The target is an arginine repressor from Eubacteriales, a member of a family of bacterial regulators of arginine metabolism. The site spans helices near its N terminus, a pair of strands with the following loop, and helices in its C-terminal half.

Target sequence: MSKQRRQQALLELISEYEIDTQEELTRRLQALGFETTQATVSRDIRELKLEKVSYGSGKHRYAASLEPDTGTHASYQHVMASCILSIEAAQNIIVVKTVSGMAMAVGAAIDNLSVEGIMGCIAGDDTLFLAIKDGQQAEHIIGEIKKCC

The starting design is a helical minibinder of 77 residues: SHHERERSRFYRRVFREAAEIGREAERTGDEEAAIRKFQRLLVRNRGNPFFSEEFRKILLPFIQVLLQRFRRRRAQQ

Predicted starting complex, target first:
């Protein structure tokens, strides 16, 4: 009778099947032996942050939300502010140190912000190298990145 | 500390898996498959003690960056 067991089963169902109504989701949980109602399933959907998403022409299914609560642009700023430890220039390379394991996430966020003058980047585990076209622009580019933090 | 190393190991594992999903999407061109794999990634890790609201605040934007990068490359082709 565990809420946790019911919610885990719900998550497994939506991972395996394309379910687009709360009625069907409730029915499948009942078939698995859970004593539940649509009202309970509706609360589970909200608590688990599930939503109905499109997957092709007019088709929908319940799935875990991939949308951050704060919107996409603010979310890039959050990643950079939370994960960047230092930014320094070495001529035409800007070296960004990050929290361990986060260099890839920071690199993707910088790339998506389209800061002018960055030719590309390489991310390791905790270090990101940004190749810049004009070394004299390094401090300006660092400033642009810091504005987004 | 041991706790901080475990958290970092969990974060790295999940972010690497997310990045692999993104790279596969770029090779196959199949955005819907990538979205499903990202959603399964969230579901599979929900029970881990390091899968917290702070982690979600970092992971979800990363997933969105990967999806936007895929979409931009398709628009340029």

All structures and binding effects described here are computed predictions, not measurements. Each design is made from, and compared with, the parent sequence, meaning the best one so far. Replacements are always in the binder.

The first design changes Gly47, a loop residue without a stable target contact, to Leu. It is predicted to bind more tightly and becomes the parent sequence. Leu47 lies against target Gln7, Gln8 and Leu11, probably burying helix surface that glycine leaves uncovered.

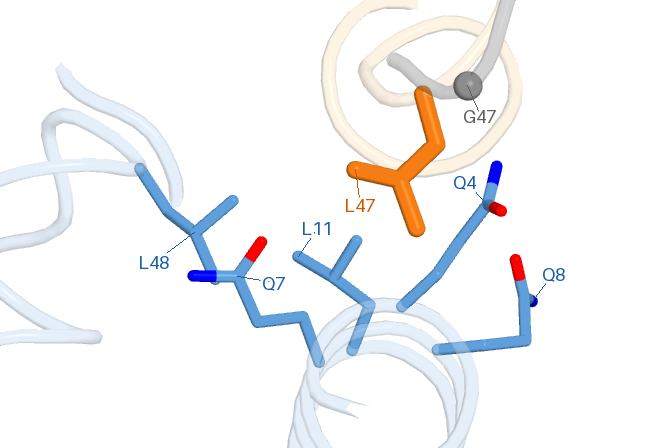
Gly47 to Leu beside target Gln7, Gln8 and Leu11, with the old side chain gray, the new one orange and target residues blue. Here and below, any dashes link polar atoms that lie close in one sampled model; the text counts only contacts that most of the models share.

Three replacements come together: Leu42 to Arg, Gln64 to Asn and Gln68 to Lys. Leu42 rests on target Ala64 and Leu66, Gln64 hydrogen-bonds to the Leu66 backbone and meets Pro68, and Gln68 grazes Tyr76 and Asn112. Predicted binding is far weaker. The complex cannot be modelled reliably, so a charge on a nonpolar patch and a shortened hydrogen-bonding side chain are only possible causes.

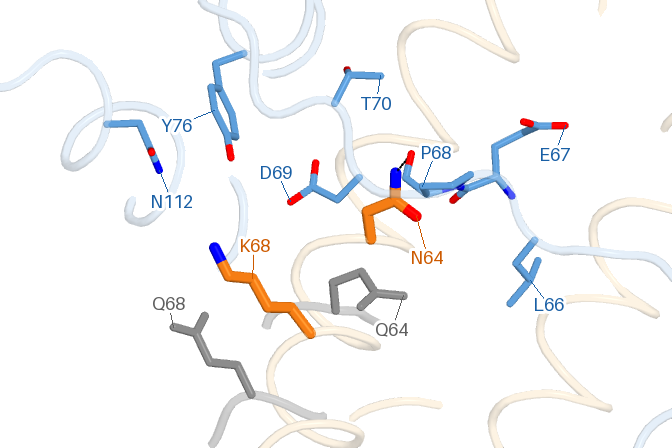
Gln64 to Asn and Gln68 to Lys near target Leu66, Pro68, Tyr76 and Asn112.

Glu32 to Asp is paired with Phe62 to Ile. Glu32 skims target Gly56, while Phe62 covers Met104 and Ala108. This design is predicted to bind more weakly. Asp32 has no lasting contact, and Ile62 meets target Ala105 instead. The smaller side chain may cover this helix less well, although either replacement could be responsible.

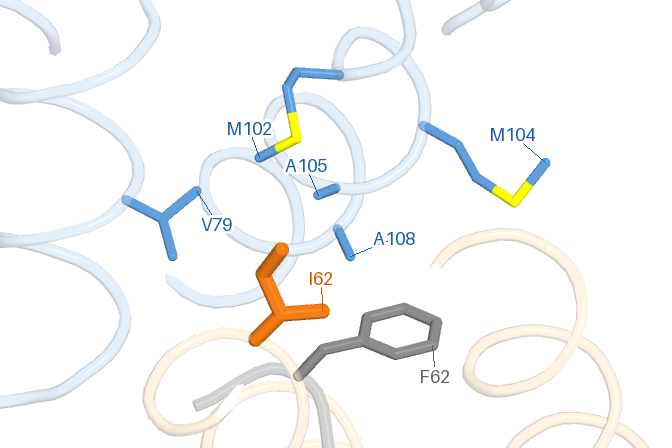
Phe62 to Ile near target Met104, Ala105 and Ala108.

Another pair is Arg12 to Tyr and Arg56 to His. These arginines form salt bridges with target Asp125 and Asp69, respectively, and Arg56 also lies against the like-charged Lys49. Weaker binding is predicted. Tyr12 only brushes the target around Asp125, and His56 retains just Lys49. The lost salt bridges are a plausible cause, but their effects are not separated.

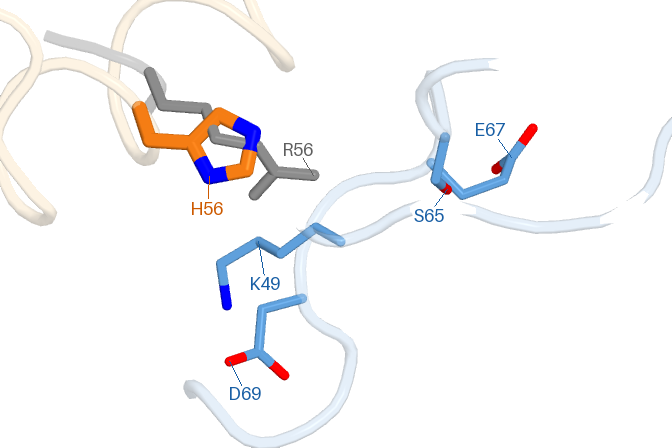
Arg56 to His near target Lys49 and Asp69.

Phe38, which contacts target Leu66 from helix 2, is changed to Asn. The design is predicted to bind much more weakly. Asn38 still meets Leu66, so the contacts do not explain the size of the loss. The ring may support the binder's own helical packing.

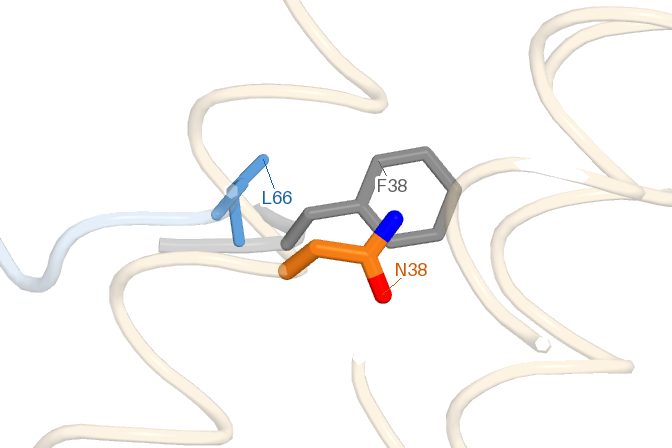
Phe38 to Asn beside target Leu66.

Glu32 to Gln removes a charge from a residue that just reaches target Gly56. The prediction is for weaker binding. Gln32 makes no persistent contact, and binder Arg36 loses its salt bridge to target Glu18. With both Asp and Gln appearing in less favored designs, Glu32 may act indirectly, by positioning its neighbors.

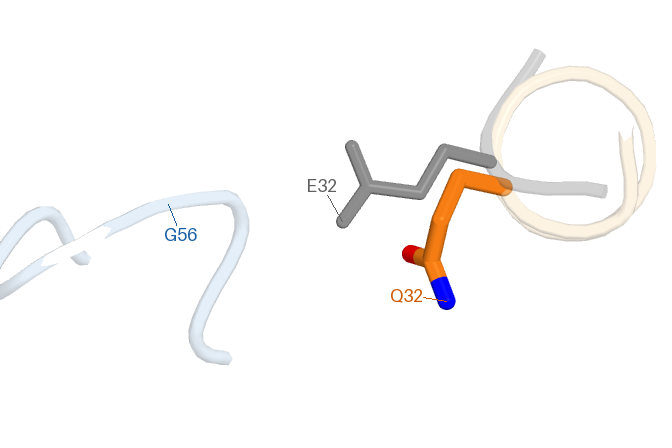
Glu32 to Gln near target Gly56.

Tyr11, which lies on target Gly101 and Met102, is replaced by His. Predicted binding is essentially unchanged, and the parent sequence stays. His11 keeps the Met102 contact, suggesting that a smaller ring suffices here.

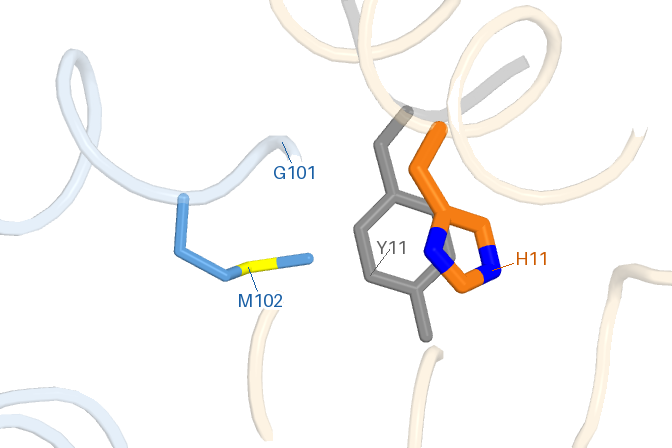
Tyr11 to His near target Gly101 and Met102.

One design combines Ser8 to Asn, Arg56 to Met and Arg69 to Tyr. Ser8 hydrogen-bonds to target Asp125, while Arg56 and Arg69 pair with target Asp69 and Asp111, respectively. It is predicted to bind more weakly. Asn8 grazes target Val99, Met56 rests on Lys49, and Tyr69 skims Asp111 and Asn112. The loss of these polar links to aspartates may be collectively responsible.

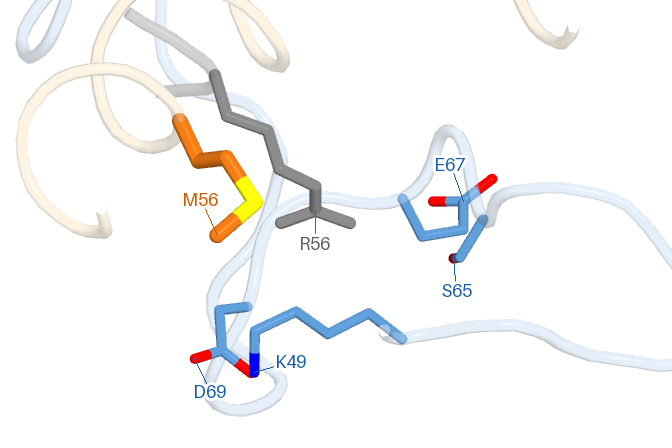
Arg56 to Met near target Lys49 and Asp69.

Ile35 to Phe accompanies Leu60 to Gln. Ile35 lightly touches target Leu66, and Leu60 sits against Leu66 and Pro68. Binding is predicted to be far weaker, and no dependable model of the complex emerges. Glutamine may suit this nonpolar loop surface poorly, or the larger ring may crowd the binder's helices.

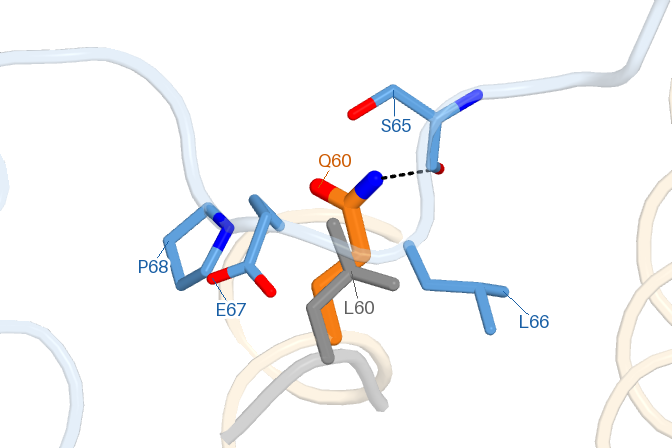
Leu60 to Gln near target Leu66 and Pro68.

Arg56 to Tyr alone alters the residue lying between target Lys49 and Asp69. This design is predicted to bind more weakly. Tyr56 still rests on Lys49 but, like His and Met, lacks the Asp69 salt bridge, and binder Arg36 also loses contacts. Pairing with Asp69 appears to outweigh any repulsion from Lys49.

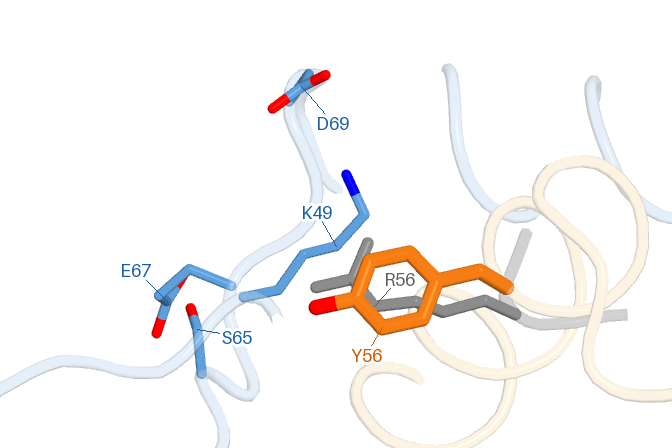
Arg56 to Tyr near target Lys49 and Asp69.

In helix 3, Pro61 contacts target Ser75 and Tyr76 and is changed to Phe. Tighter binding is predicted, and the replacement is carried forward. Phe61 keeps those partners and extends to Val79 and Ala109, probably filling a nonpolar recess between target helices. The gain comes despite binder Arg36 losing its salt bridge to target Glu18, which therefore seems dispensable.

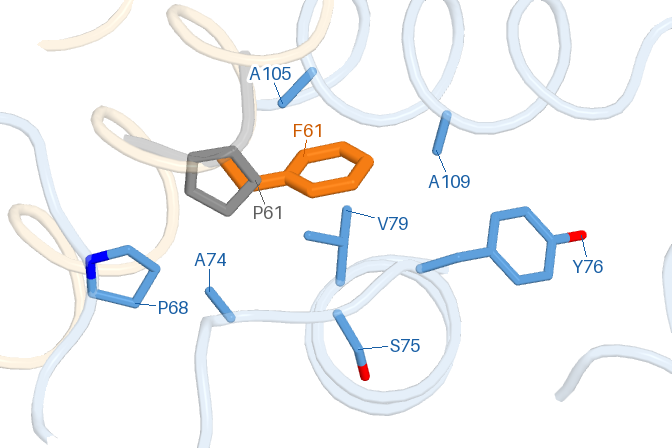
Pro61 to Phe near target Ser75, Tyr76, Val79 and Ala109.

Arg40 to His and Lys57 to Arg alter residues that only brush target Ser15 and Asp69, respectively. The design is predicted to bind about as tightly as the parent sequence, which is retained. His40 remains marginal, and Arg57 leans on Asp69 without forming a salt bridge. Both positions seem peripheral.

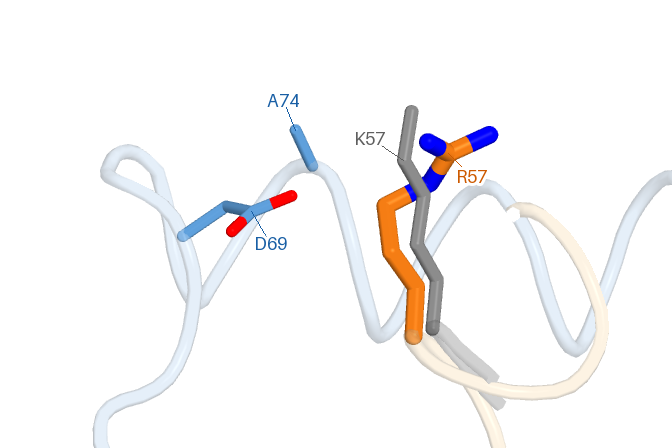
Lys57 to Arg near target Asp69 and Ala74.

Tyr11 to Glu is combined with Leu47 to Phe. Tyr11 covers target Gly101 and Met102, and Leu47 covers Gln7, Gln8 and Leu11. Predicted binding weakens. Phe47 keeps those contacts and adds target Gln4, whereas Glu11 leaves Met102 and hydrogen-bonds to Ser82. Binder Arg46 also loses its hydrogen bond to the target Glu47 backbone. Uncovering Met102 may be costly, but the larger ring at position 47 could contribute too.

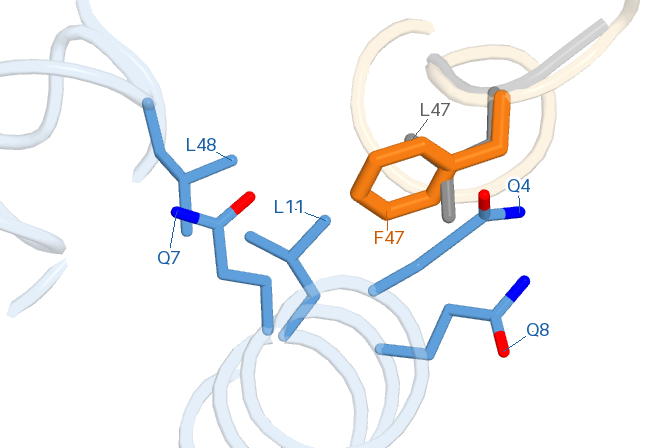
Leu47 to Phe near target Gln4, Gln7, Gln8 and Leu11, with the old binder laid onto the new pose.

Lys57 to Pro is made together with Val65 to Tyr. Lys57 grazes target Asp69, and Val65 rests on Ala108 and Asn112. The design is predicted to bind more tightly, and both replacements enter the parent sequence. Pro57 has no stable target contact. Tyr65 lies on Ala108 and hydrogen-bonds to Asp111, which loses its salt bridge to binder Arg69. Tyrosine may suit this boundary between nonpolar and charged surface, while proline may stiffen the start of helix 3.

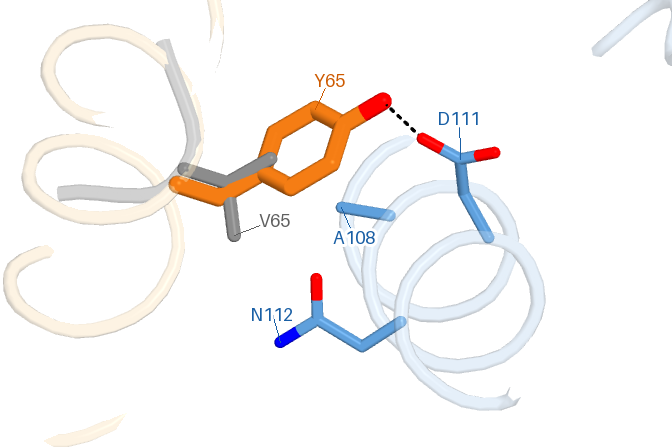
Val65 to Tyr near target Ala108, Asp111 and Asn112.

Val43 to Asp, Arg56 to His and Phe61 to Tyr are introduced at once. Val43 contacts target Leu11, Arg56 pairs with Asp69, and Phe61 occupies the recess by Val79. Much weaker binding is predicted. Asp43 hardly reaches Leu11, His56 disengages, and Tyr61 hydrogen-bonds to target Asn112 but leaves Ser75, Val79 and Ala108. Added polarity at nonpolar sites probably compounds the lost salt bridge.

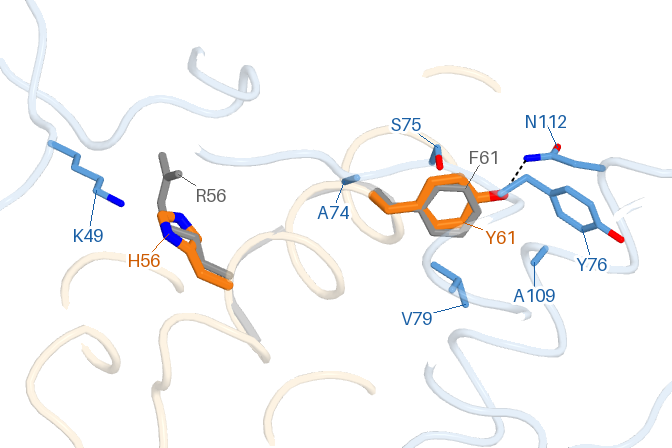
Phe61 to Tyr and Arg56 to His near target Lys49, Tyr76, Val79 and Asn112.

In helix 1, the replacements are Ser8 to Asp and Phe15 to Leu. Ser8 now hydrogen-bonds to target Ser100, and Phe15 spans Met102, Met104 and Ala105. This design is predicted to bind more weakly. Asp8 touches Ser100 without the hydrogen bond, and Leu15 reaches only Met102. Reduced nonpolar coverage is a likely factor, as is an acidic side chain near target Asp125.

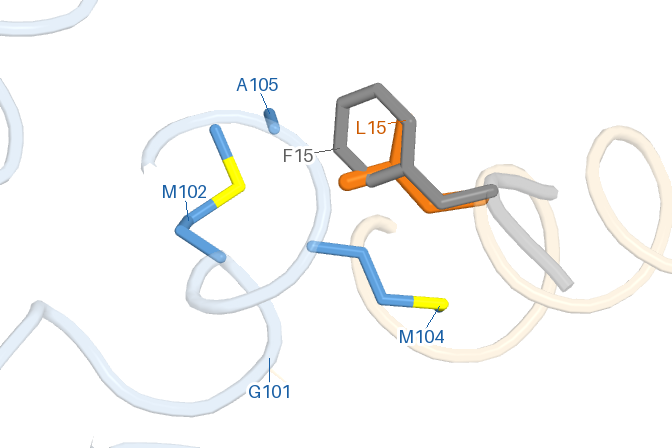
Phe15 to Leu near target Met102, Met104 and Ala105.

Ser8 to Gly, Arg12 to His and Gln39 to Arg make up another design. Ser8 hydrogen-bonds to target Ser100, Arg12 pairs with Asp125, and Gln39 hydrogen-bonds to Arg61 while touching Ala63 and Leu66. Predicted binding tightens, and all three are kept. Gly8 makes only slight contact, and His12 rests on Asp125 without a salt bridge. Arg39 pairs with target Glu51, lies along Val53, Ala63, Ala64 and Leu66, and hydrogen-bonds to the Ala64 backbone. Binder Arg56 gains hydrogen bonds to the backbone of target Ser65 and Glu67. Arg39 is a plausible source of the gain, though it is not tested alone, and the polar links of Ser8 and Arg12 appear nonessential.

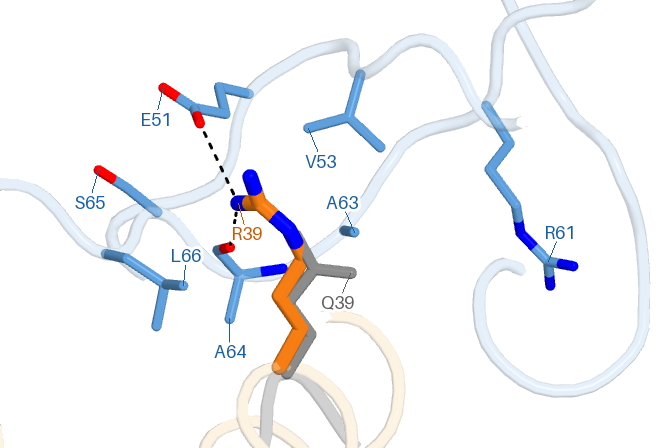
Gln39 to Arg near target Glu51, Val53, Ala63, Ala64 and Leu66.

This design is the best overall, with a confidently modelled interface, and is predicted to bind far more tightly than the starting design. It carries Gly8, His12, Arg39, Leu47, Pro57, Phe61 and Tyr65.

Final sequence: SHHERERGRFYHRVFREAAEIGREAERTGDEEAAIRKFRRLLVRNRLNPFFSEEFRPILLFFIQYLLQRFRRRRAQQ

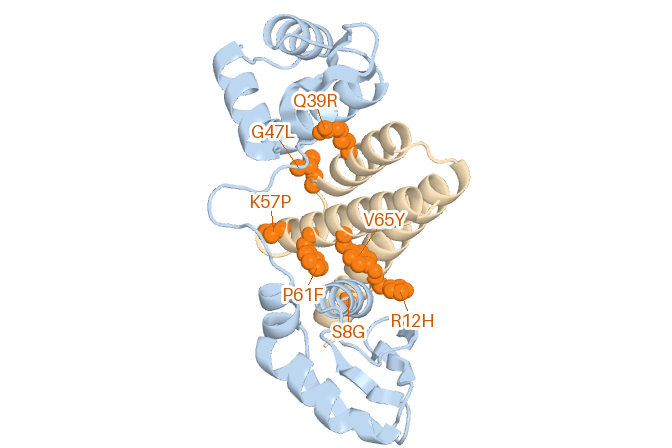
The final complex, with the target pale blue, the binder pale orange and side chains that differ from the start shown as orange spheres.

The predictions favor broad nonpolar coverage bordered by well-placed polar groups. On the target's C-terminal half, they favor Phe at binder position 61 against Tyr76, Val79 and Ala109, Phe at 15 and 62 around Met104, a ring at 11 on Met102, and Tyr at 65 reaching Asp111. Elsewhere they favor Leu47 and Val43 on target Leu11, Leu42 on Ala64, and Leu60 on Leu66 and Pro68. Arginine suits binder positions 56 and 39, where it can join both a target carboxylate (Asp69 and Glu51, respectively) and the backbone.

Replacing binder Arg56 with a neutral residue, Phe38 with Asn or Glu32 with Gln is disfavored. So, less certainly because the evidence comes from combined replacements, is shrinking Phe15 or Phe62, or placing polar or charged groups at positions 42, 43, 60 and 61.